Client: The target is an amino acid-binding protein, and the site mixes hydrophobic side chains with charged ones, mostly arginines. How does a binder cover the greasy parts without stranding those charges away from water?

Target sequence: MGLNVTLLPGRLMICRLGPEAAVPAWSHRGAVQSITRTSDELSIVCAETEVPDDTKAERGWRSFKVEGPLDLSLTGILASLAGPLADARVNIFAISTYDTDYLLVKEDMVVKAAEVLIRSGHRVSGR

Starting minibinder: QRQLHFVISKENPGLASAEAERRLRAIAEKQERRYADPRLSAAEKDRVFDEAEREAREFERENPGFRVAVLD

Computed backbone of the complex, before any changes:
């Protein structure tokens, strides 16, 4: 039930580009580099940096990482983190990978998020 | 803007004595103050963080009624 969750270093931004956009060079930095393309958008998470004026960017995020690797057959892992955070009204942006999950929160909500996760039975550490 | 934070939860109040809590808060205040010193380099802040993390882990091991996270 209790997971080990690490706060990763560095501020991240979440960017939205058009679905046909090339993956920009500036997206290849940060403790988390997530590139998701759908027919509707190119969604990018990466280290904060300057972007072209026509790029929508939500700045000031920090990421928690669930220490893993987690077995893909496990259920309820993301819910055990996201549920308590939602109950405490902490906005999150979630990224699931083959090995684990990452949860982004706004920097000014990091301490609150950590408190919620600890009270939910998780261990939290890191910078 | 960035500061060191101790996040403290009393997981089992029957095992979380007031004396132990006072000691933990003193540790937190000391390390938060050291980290806040404007004269520290980035490397020195990293060392303060590492020491704070070690102290928190040792405290949890010795005082199972507490859960502690150290963040910056």
């Amino acid at each position: 039930m209790g997971l080990n969750v690490t706060l990763l270093p560095g501020r991240l931004m979440i960017c939205r580009l058009g679905p046909e956009a090339a993956v920009p060079a500036w997206s290849h930095r940060g403790a988390v580099q997530s590139i998701t393309r759908t027919s509707d958008e190119l969604s990018i998470v990466c280290a904060e940096t300057e972007v072209p004026d026509d790029t929508k960017a939500e700045r000031g995020w920090r990421s928690f990482k669930v220490e893993g690797p987690l077995d893909l057959s496990l259920t309820g892992i993301l819910a055990s983190l996201a549920g308590p955070l939602a109950d405490a009204r902490v906005n999150i942006f979630a990224i699931s990978t083959y090995d684990t999950d990452y949860l982004l929160v706004k920097e000014d909500m990091v301490v609150k998020a950590a408190e919620v996760l600890i009270r939910s039975g998780h261990r939290v550490s890191g910078r | 803007q960035r500061q060191l934070h101790f996040v403290i939860s009393k997981e089992n109040p029957g095992l979380a004595s007031a004396e132990a809590e006072r000691r933990l808060r003193a540790i937190a205040e000391k390390q938060e103050r050291r980290y806040a010193d404007p004269r520290l380099s980035a490397a020195e802040k990293d060392r303060v963080f590492d020491e704070a993390e070690r102290e928190a882990r040792e405290f949890e091991r010795e005082n199972p009624g507490f859960r502690v996270a150290v963040l910056d």

Consultant: The structures and binding effects I describe are all computed predictions rather than measurements. The binder has 72 residues, so any higher number belongs to the target. Its first strand lies against a target helix bearing Val111, Ala114, Glu115 and Ile118, while its second strand and second helix meet the stretch from Arg123 to Arg127. Each mutant is compared with the parent, the best design so far.

Client: Is R2Q/E53L/R57Y/V70K predicted to strengthen or weaken binding?

Consultant: Predicted to weaken it greatly. In the parent, loop residue Arg2 has no steady contact, Glu53 and Val70 graze target Ser125, and Arg57 sits near target Arg123. The mutant cannot be placed reliably on the target, so no single substitution can be blamed.

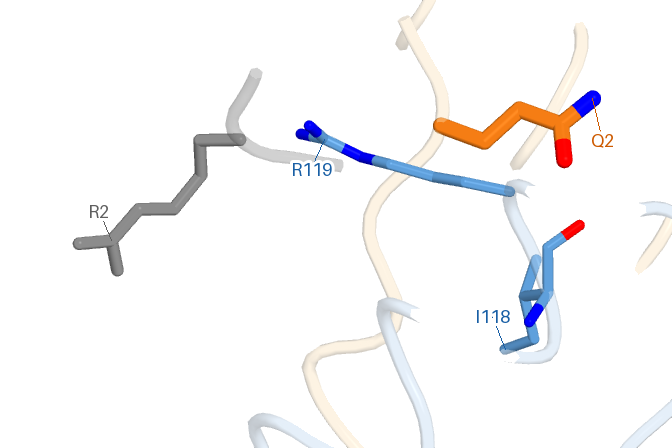
R2Q near target Ile118 and Arg119, with the old binder overlaid on the new pose, the old side chain gray, the new one orange and target residues blue. The close-ups each come from a single predicted structure, whose polar contacts are dashed; the text goes by what most predictions agree on, which may be fewer bonds.

Client: Does D72E help or hurt predicted binding?

Consultant: Neither. The binder's terminal residue keeps its backbone hydrogen bond to target Arg62 but stops resting against Arg127, while binder Arg67 gains a hydrogen bond to the Gly121 backbone. These changes may offset each other, and Asp72 stays.

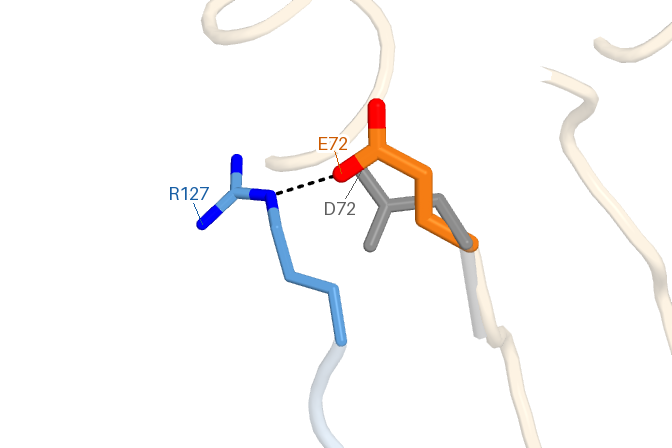
D72E beside target Arg127.

Client: Is V7M expected to increase affinity?

Consultant: No; little change is expected. On the first strand, binder Val7 touches Ala114, Glu115 and Ile118. Methionine trades Ile118 for Val111, and binder Leu71 picks up Gly126. The longer hydrophobic chain seems to shift the packing without improving it.

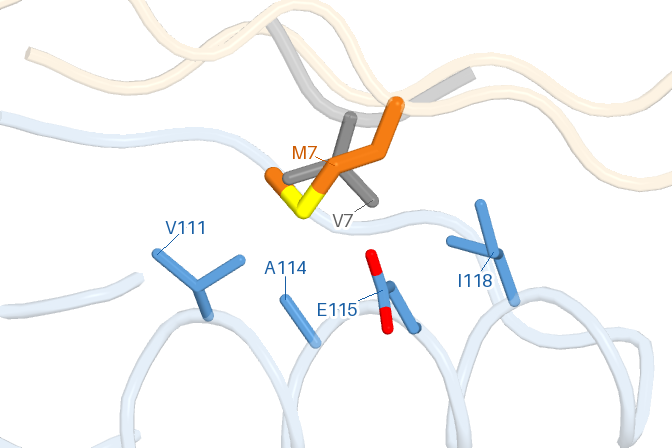
V7M with target Val111, Ala114, Glu115 and Ile118.

Client: Is Y35W/R67F/V68W/L71N predicted to strengthen or weaken binding?

Consultant: Predicted to weaken it greatly. The parent's Tyr35 has no steady contact, but on its second strand Arg67 meets Ile118, Val68 brushes Val124, and Leu71 meets target Leu7. Added bulk or the loss of leucine could disrupt that strand's fit, though the mutant's placement is too uncertain to tell.

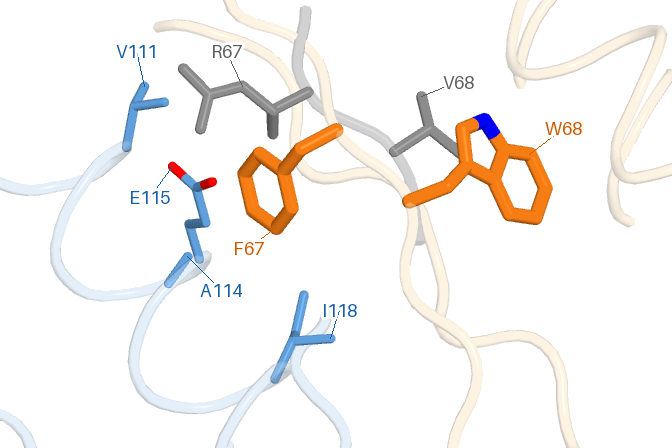
R67F and V68W, with the old binder overlaid on the new pose, near target Val111, Ala114, Glu115 and Ile118.

Client: Does I27M help or hurt in the predictions?

Consultant: It helps, and this mutant becomes the parent. Neither isoleucine nor methionine at this first-helix position keeps contact with the target, so the contacts do not explain the gain.

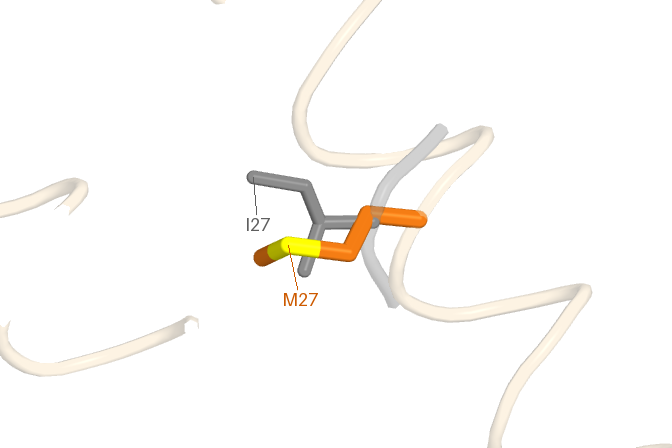
I27M, with no target residue close enough to draw.

Client: Is S9V expected to increase affinity?

Consultant: Yes, a large increase is expected, and Val9 is carried forward. Ser9, on the binder's first strand, only skims Ile118 and Arg119, whereas valine settles against both. Its branched, nonpolar side chain suits a strand and probably complements the isoleucine and the hydrocarbon stem of the arginine.

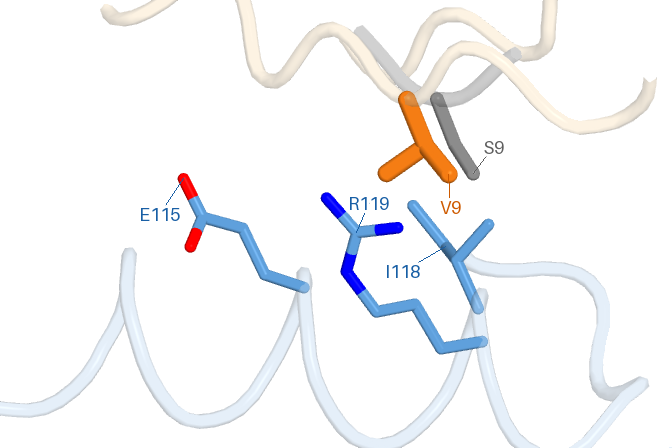
S9V with target Glu115, Ile118 and Arg119.

Client: Is V9D predicted to strengthen or weaken binding?

Consultant: Predicted to weaken it greatly. Aspartate still touches Ile118 and forms a salt bridge with Arg119, while binder Asp72 gains packing against Arg127. The bridge apparently cannot repay the cost of replacing valine with a carboxylate that must shed water beside a hydrophobic residue.

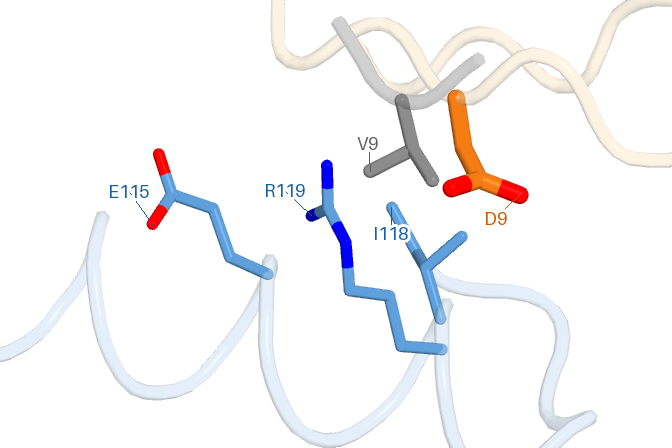
V9D with target Glu115, Ile118 and Arg119.

Client: Does H5Y/D72T help or hurt modelled binding?

Consultant: It hurts badly. First-strand His5 rests on Val111, a contact tyrosine fails to hold. Thr72 makes a backbone hydrogen bond to target Arg62 but lacks the salt bridge to Arg127 that Asp72 has in this parent. Binder Asp50 bridges to Arg127 instead, and Leu71 reaches Ser125, without rescuing the mutant. Either substitution could be responsible.

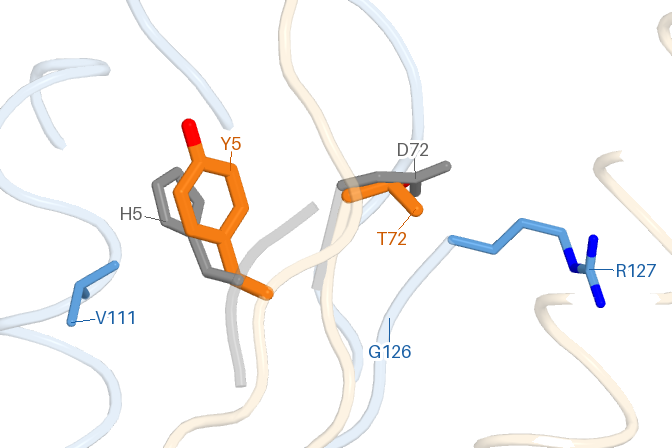
D72T and H5Y with target Val111, Gly126 and Arg127.

Client: Is V9D/F49Q expected to increase affinity?

Consultant: No; a large decrease is expected. Asp9 again pairs with Arg119. On the second helix, Phe49 lies over Gly126 and Arg127; glutamine keeps the Arg127 contact and hydrogen-bonds to the Gly126 backbone. Arg127 loses its bridges to binder Asp46 and Asp72 and gains one to Asp50. V9D is very damaging alone, so the effect of F49Q is unclear.

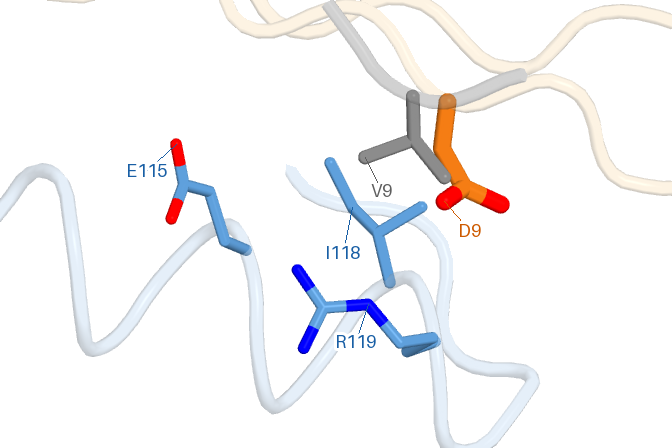
The V9D substitution of this pair, with target Glu115, Ile118 and Arg119.

Client: Is F49E/R57M predicted to strengthen or weaken binding?

Consultant: Predicted to weaken it. Glu49 replaces the ring's packing with a salt bridge to Arg127, while the bridges from Asp46 and Asp72 disappear. Met57 has no steady contact, and Leu71 gains Ser125. I suspect another acid near Arg127 is a poor exchange for an aromatic surface, though two substitutions are involved.

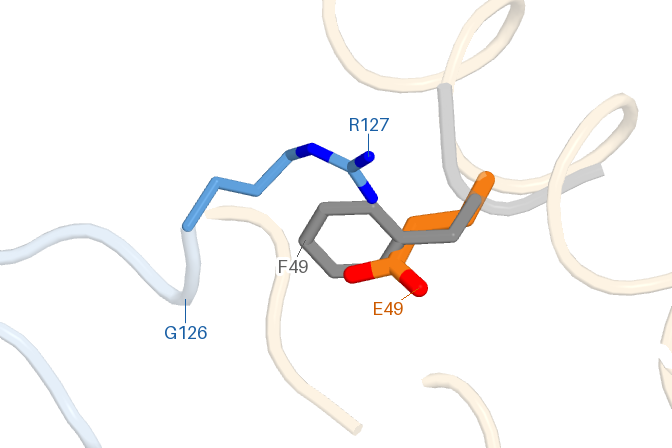
F49E with target Gly126 and Arg127.

Client: Does E29D help or hurt predicted binding?

Consultant: Neither, so Glu29 stays. This first-helix substitution shortens the side chain and keeps its charge, and neither version engages the target.

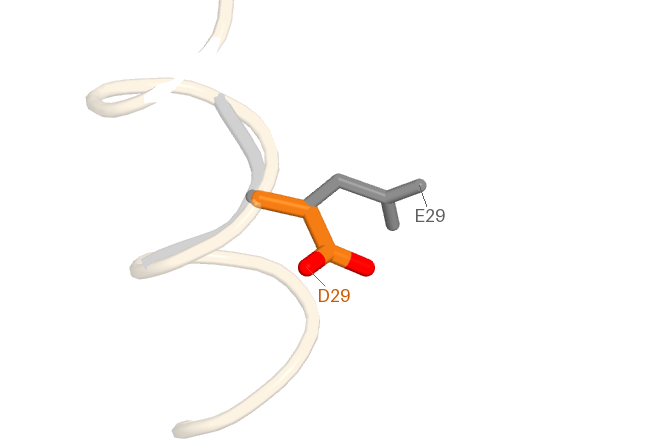
E29D, with no target residue near enough to show.

Client: Is V9E/E60D/R67V/D72A expected to increase affinity?

Consultant: No; a large decrease is expected. Glu9 bridges to Arg119 but also approaches the like-charged Glu115. The shorter Asp60 loses the second helix's bridge to Arg123, and Val67 touches only Ile118. Ala72 gives up the Arg127 bridge, making backbone hydrogen bonds to target Arg62 and Gly126. Among other shifts, binder Val70 loses its backbone bond to Gly126. The result fits a penalty for acid at position 9 without isolating it.

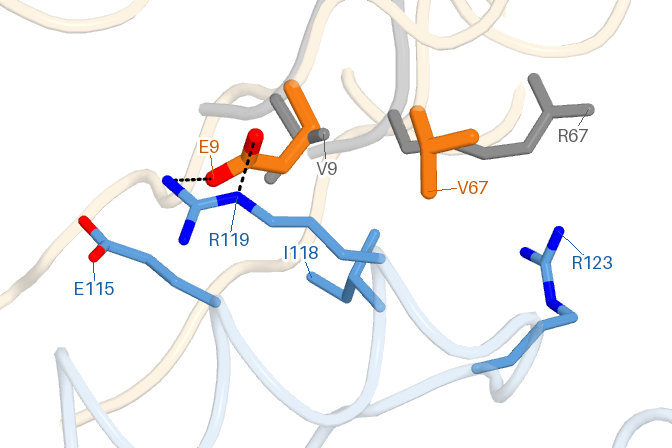
V9E and R67V with target Glu115, Ile118, Arg119 and Arg123.

Client: Is H5N predicted to strengthen or weaken binding?

Consultant: Neither; predicted binding stays about the same, and His5 remains. Asparagine rests on Val111 as histidine does, suggesting that a compact side chain suffices here without a ring.

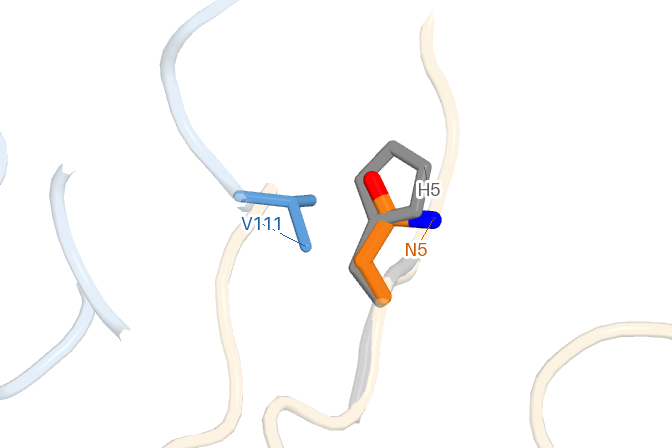
H5N beside target Val111.

Client: Does A69W help or hurt in the predictions?

Consultant: It hurts badly. Second-strand Ala69 sits against Val124. Tryptophan adds Ile118, Ser125 and a hydrogen bond to the Val124 backbone, but elsewhere binder Val7 loses Ala114, Phe49 loses Gly126, and Val70 loses its backbone bond to Gly126. The large ring probably wedges the surrounding interface apart.

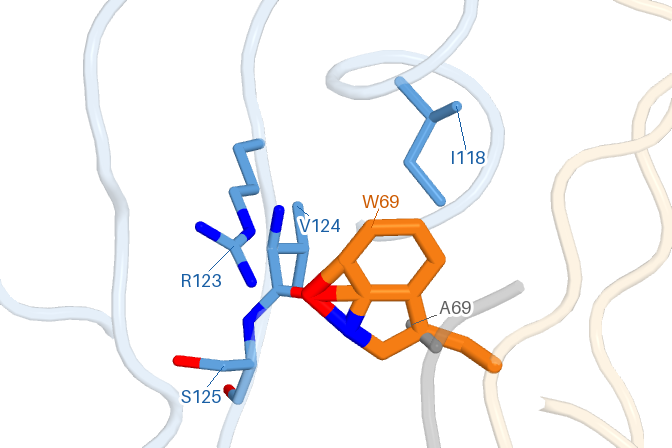
A69W with target Ile118, Arg123, Val124 and Ser125.

Client: Is R57M expected to increase affinity?

Consultant: No; essentially no change is expected. Methionine removes a second-helix positive charge near Arg123 and makes no lasting contact, so that repulsion seems to cost little. This also points to F49E as the likely liability in F49E/R57M.

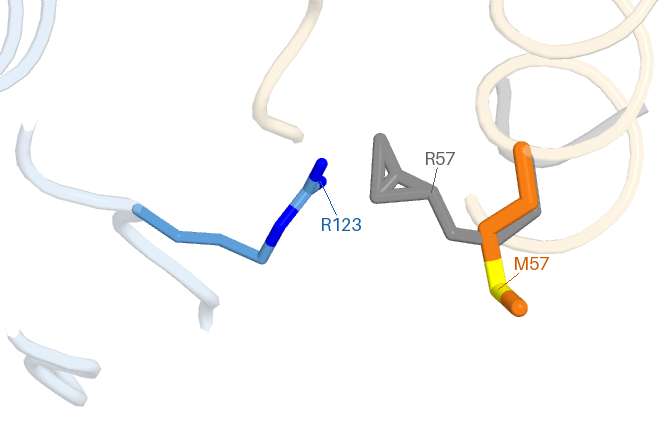
R57M near target Arg123.

Client: Is E11V/G14A/L24G/A42D predicted to strengthen or weaken binding?

Consultant: Predicted to strengthen it, and all four substitutions enter the parent. Loop residue Val11 lightly touches Ile118, where Glu11 has no steady contact, and Val9 now also reaches Glu115. Loop position 14 and helical positions 24 and 42 stay out of the interface. A broader hydrophobic patch is plausible, but no substitution can be credited alone.

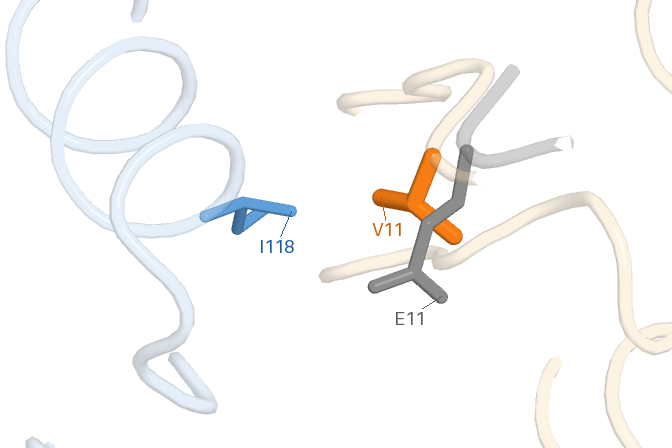
E11V near target Ile118.

Client: Does V9A help or hurt modelled binding?

Consultant: It hurts badly. Valine spans Glu115, Ile118 and Arg119, whereas alanine reaches only Ile118. Being nonpolar is apparently not enough; the side chain also needs the bulk to cover this part of the helix.

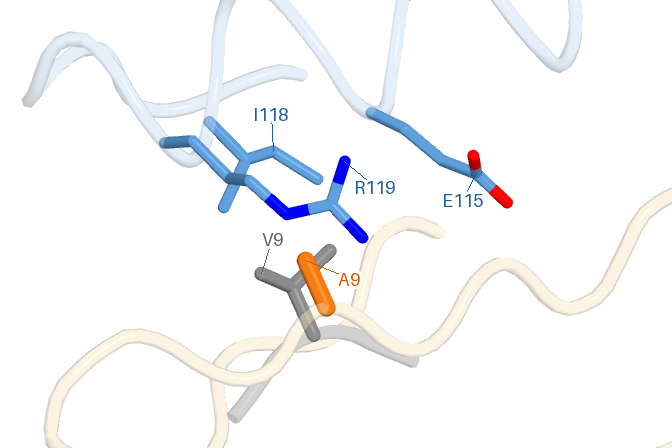
V9A with target Glu115, Ile118 and Arg119.

Client: Is R57N/R67W expected to increase affinity?

Consultant: Yes, an increase is expected, and both substitutions are kept. The two parent arginines lie near the positive Arg123. Asn57 makes no steady contact, while Trp67 retains Ile118 and extends over Gly121 and Arg123. An indole can lie favorably against both aliphatic groups and arginine. Since R57M changes little, tryptophan is the likelier contributor, although it is not isolated.

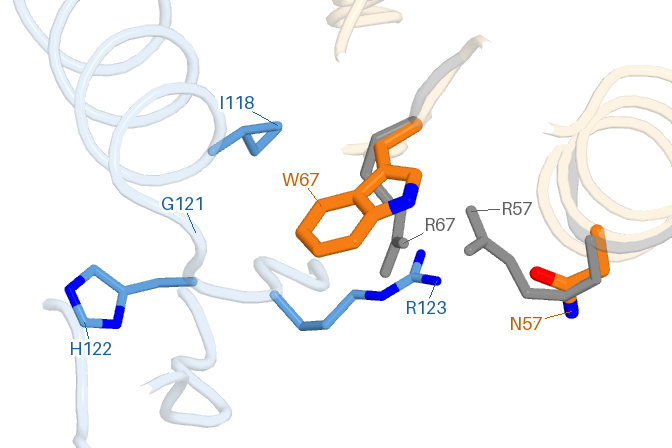
R67W and R57N with target Ile118, Gly121, His122 and Arg123.

Client: Which design comes out best overall?

Consultant: The one carrying S9V/E11V/G14A/L24G/I27M/A42D/R57N/R67W. It is predicted to bind far better than the start, with a confidently modelled interface.

Final sequence: QRQLHFVIVKVNPALASAEAERRGRAMAEKQERRYADPRLSDAEKDRVFDEAEREANEFERENPGFWVAVLD

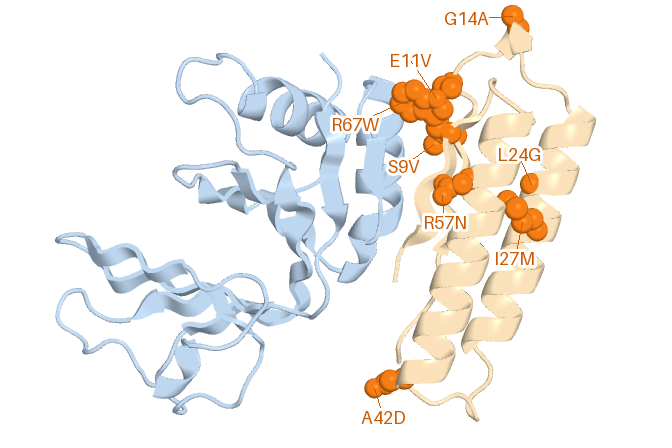
The final complex, with the target pale blue, the binder pale orange and side chains that differ from the start as orange spheres.

Client: So what does this target want from a binder?

Consultant: The predictions favor well-sized hydrophobic side chains around target Ile118. The clearest case is binder position 9, where valine far outperforms serine, alanine and aspartate. Along that strand, position 7 accepts valine or methionine, and position 5 histidine or asparagine. On the second strand, the favored design has a broad aromatic at 67, a small residue at 69, Val70 bonded backbone to backbone with Gly126, and Leu71 against target Leu7.

It also keeps Phe49 over Gly126 and Arg127, with Asp46 and Asp72 pairing with Arg127 and Glu60 with Arg123, though the evidence for these is less direct. The predictions argue against acid at 9 and probably at 49, and against tryptophan's bulk at 69. They favor preserving close packing and backbone pairing over adding a salt bridge or a larger side chain at their expense.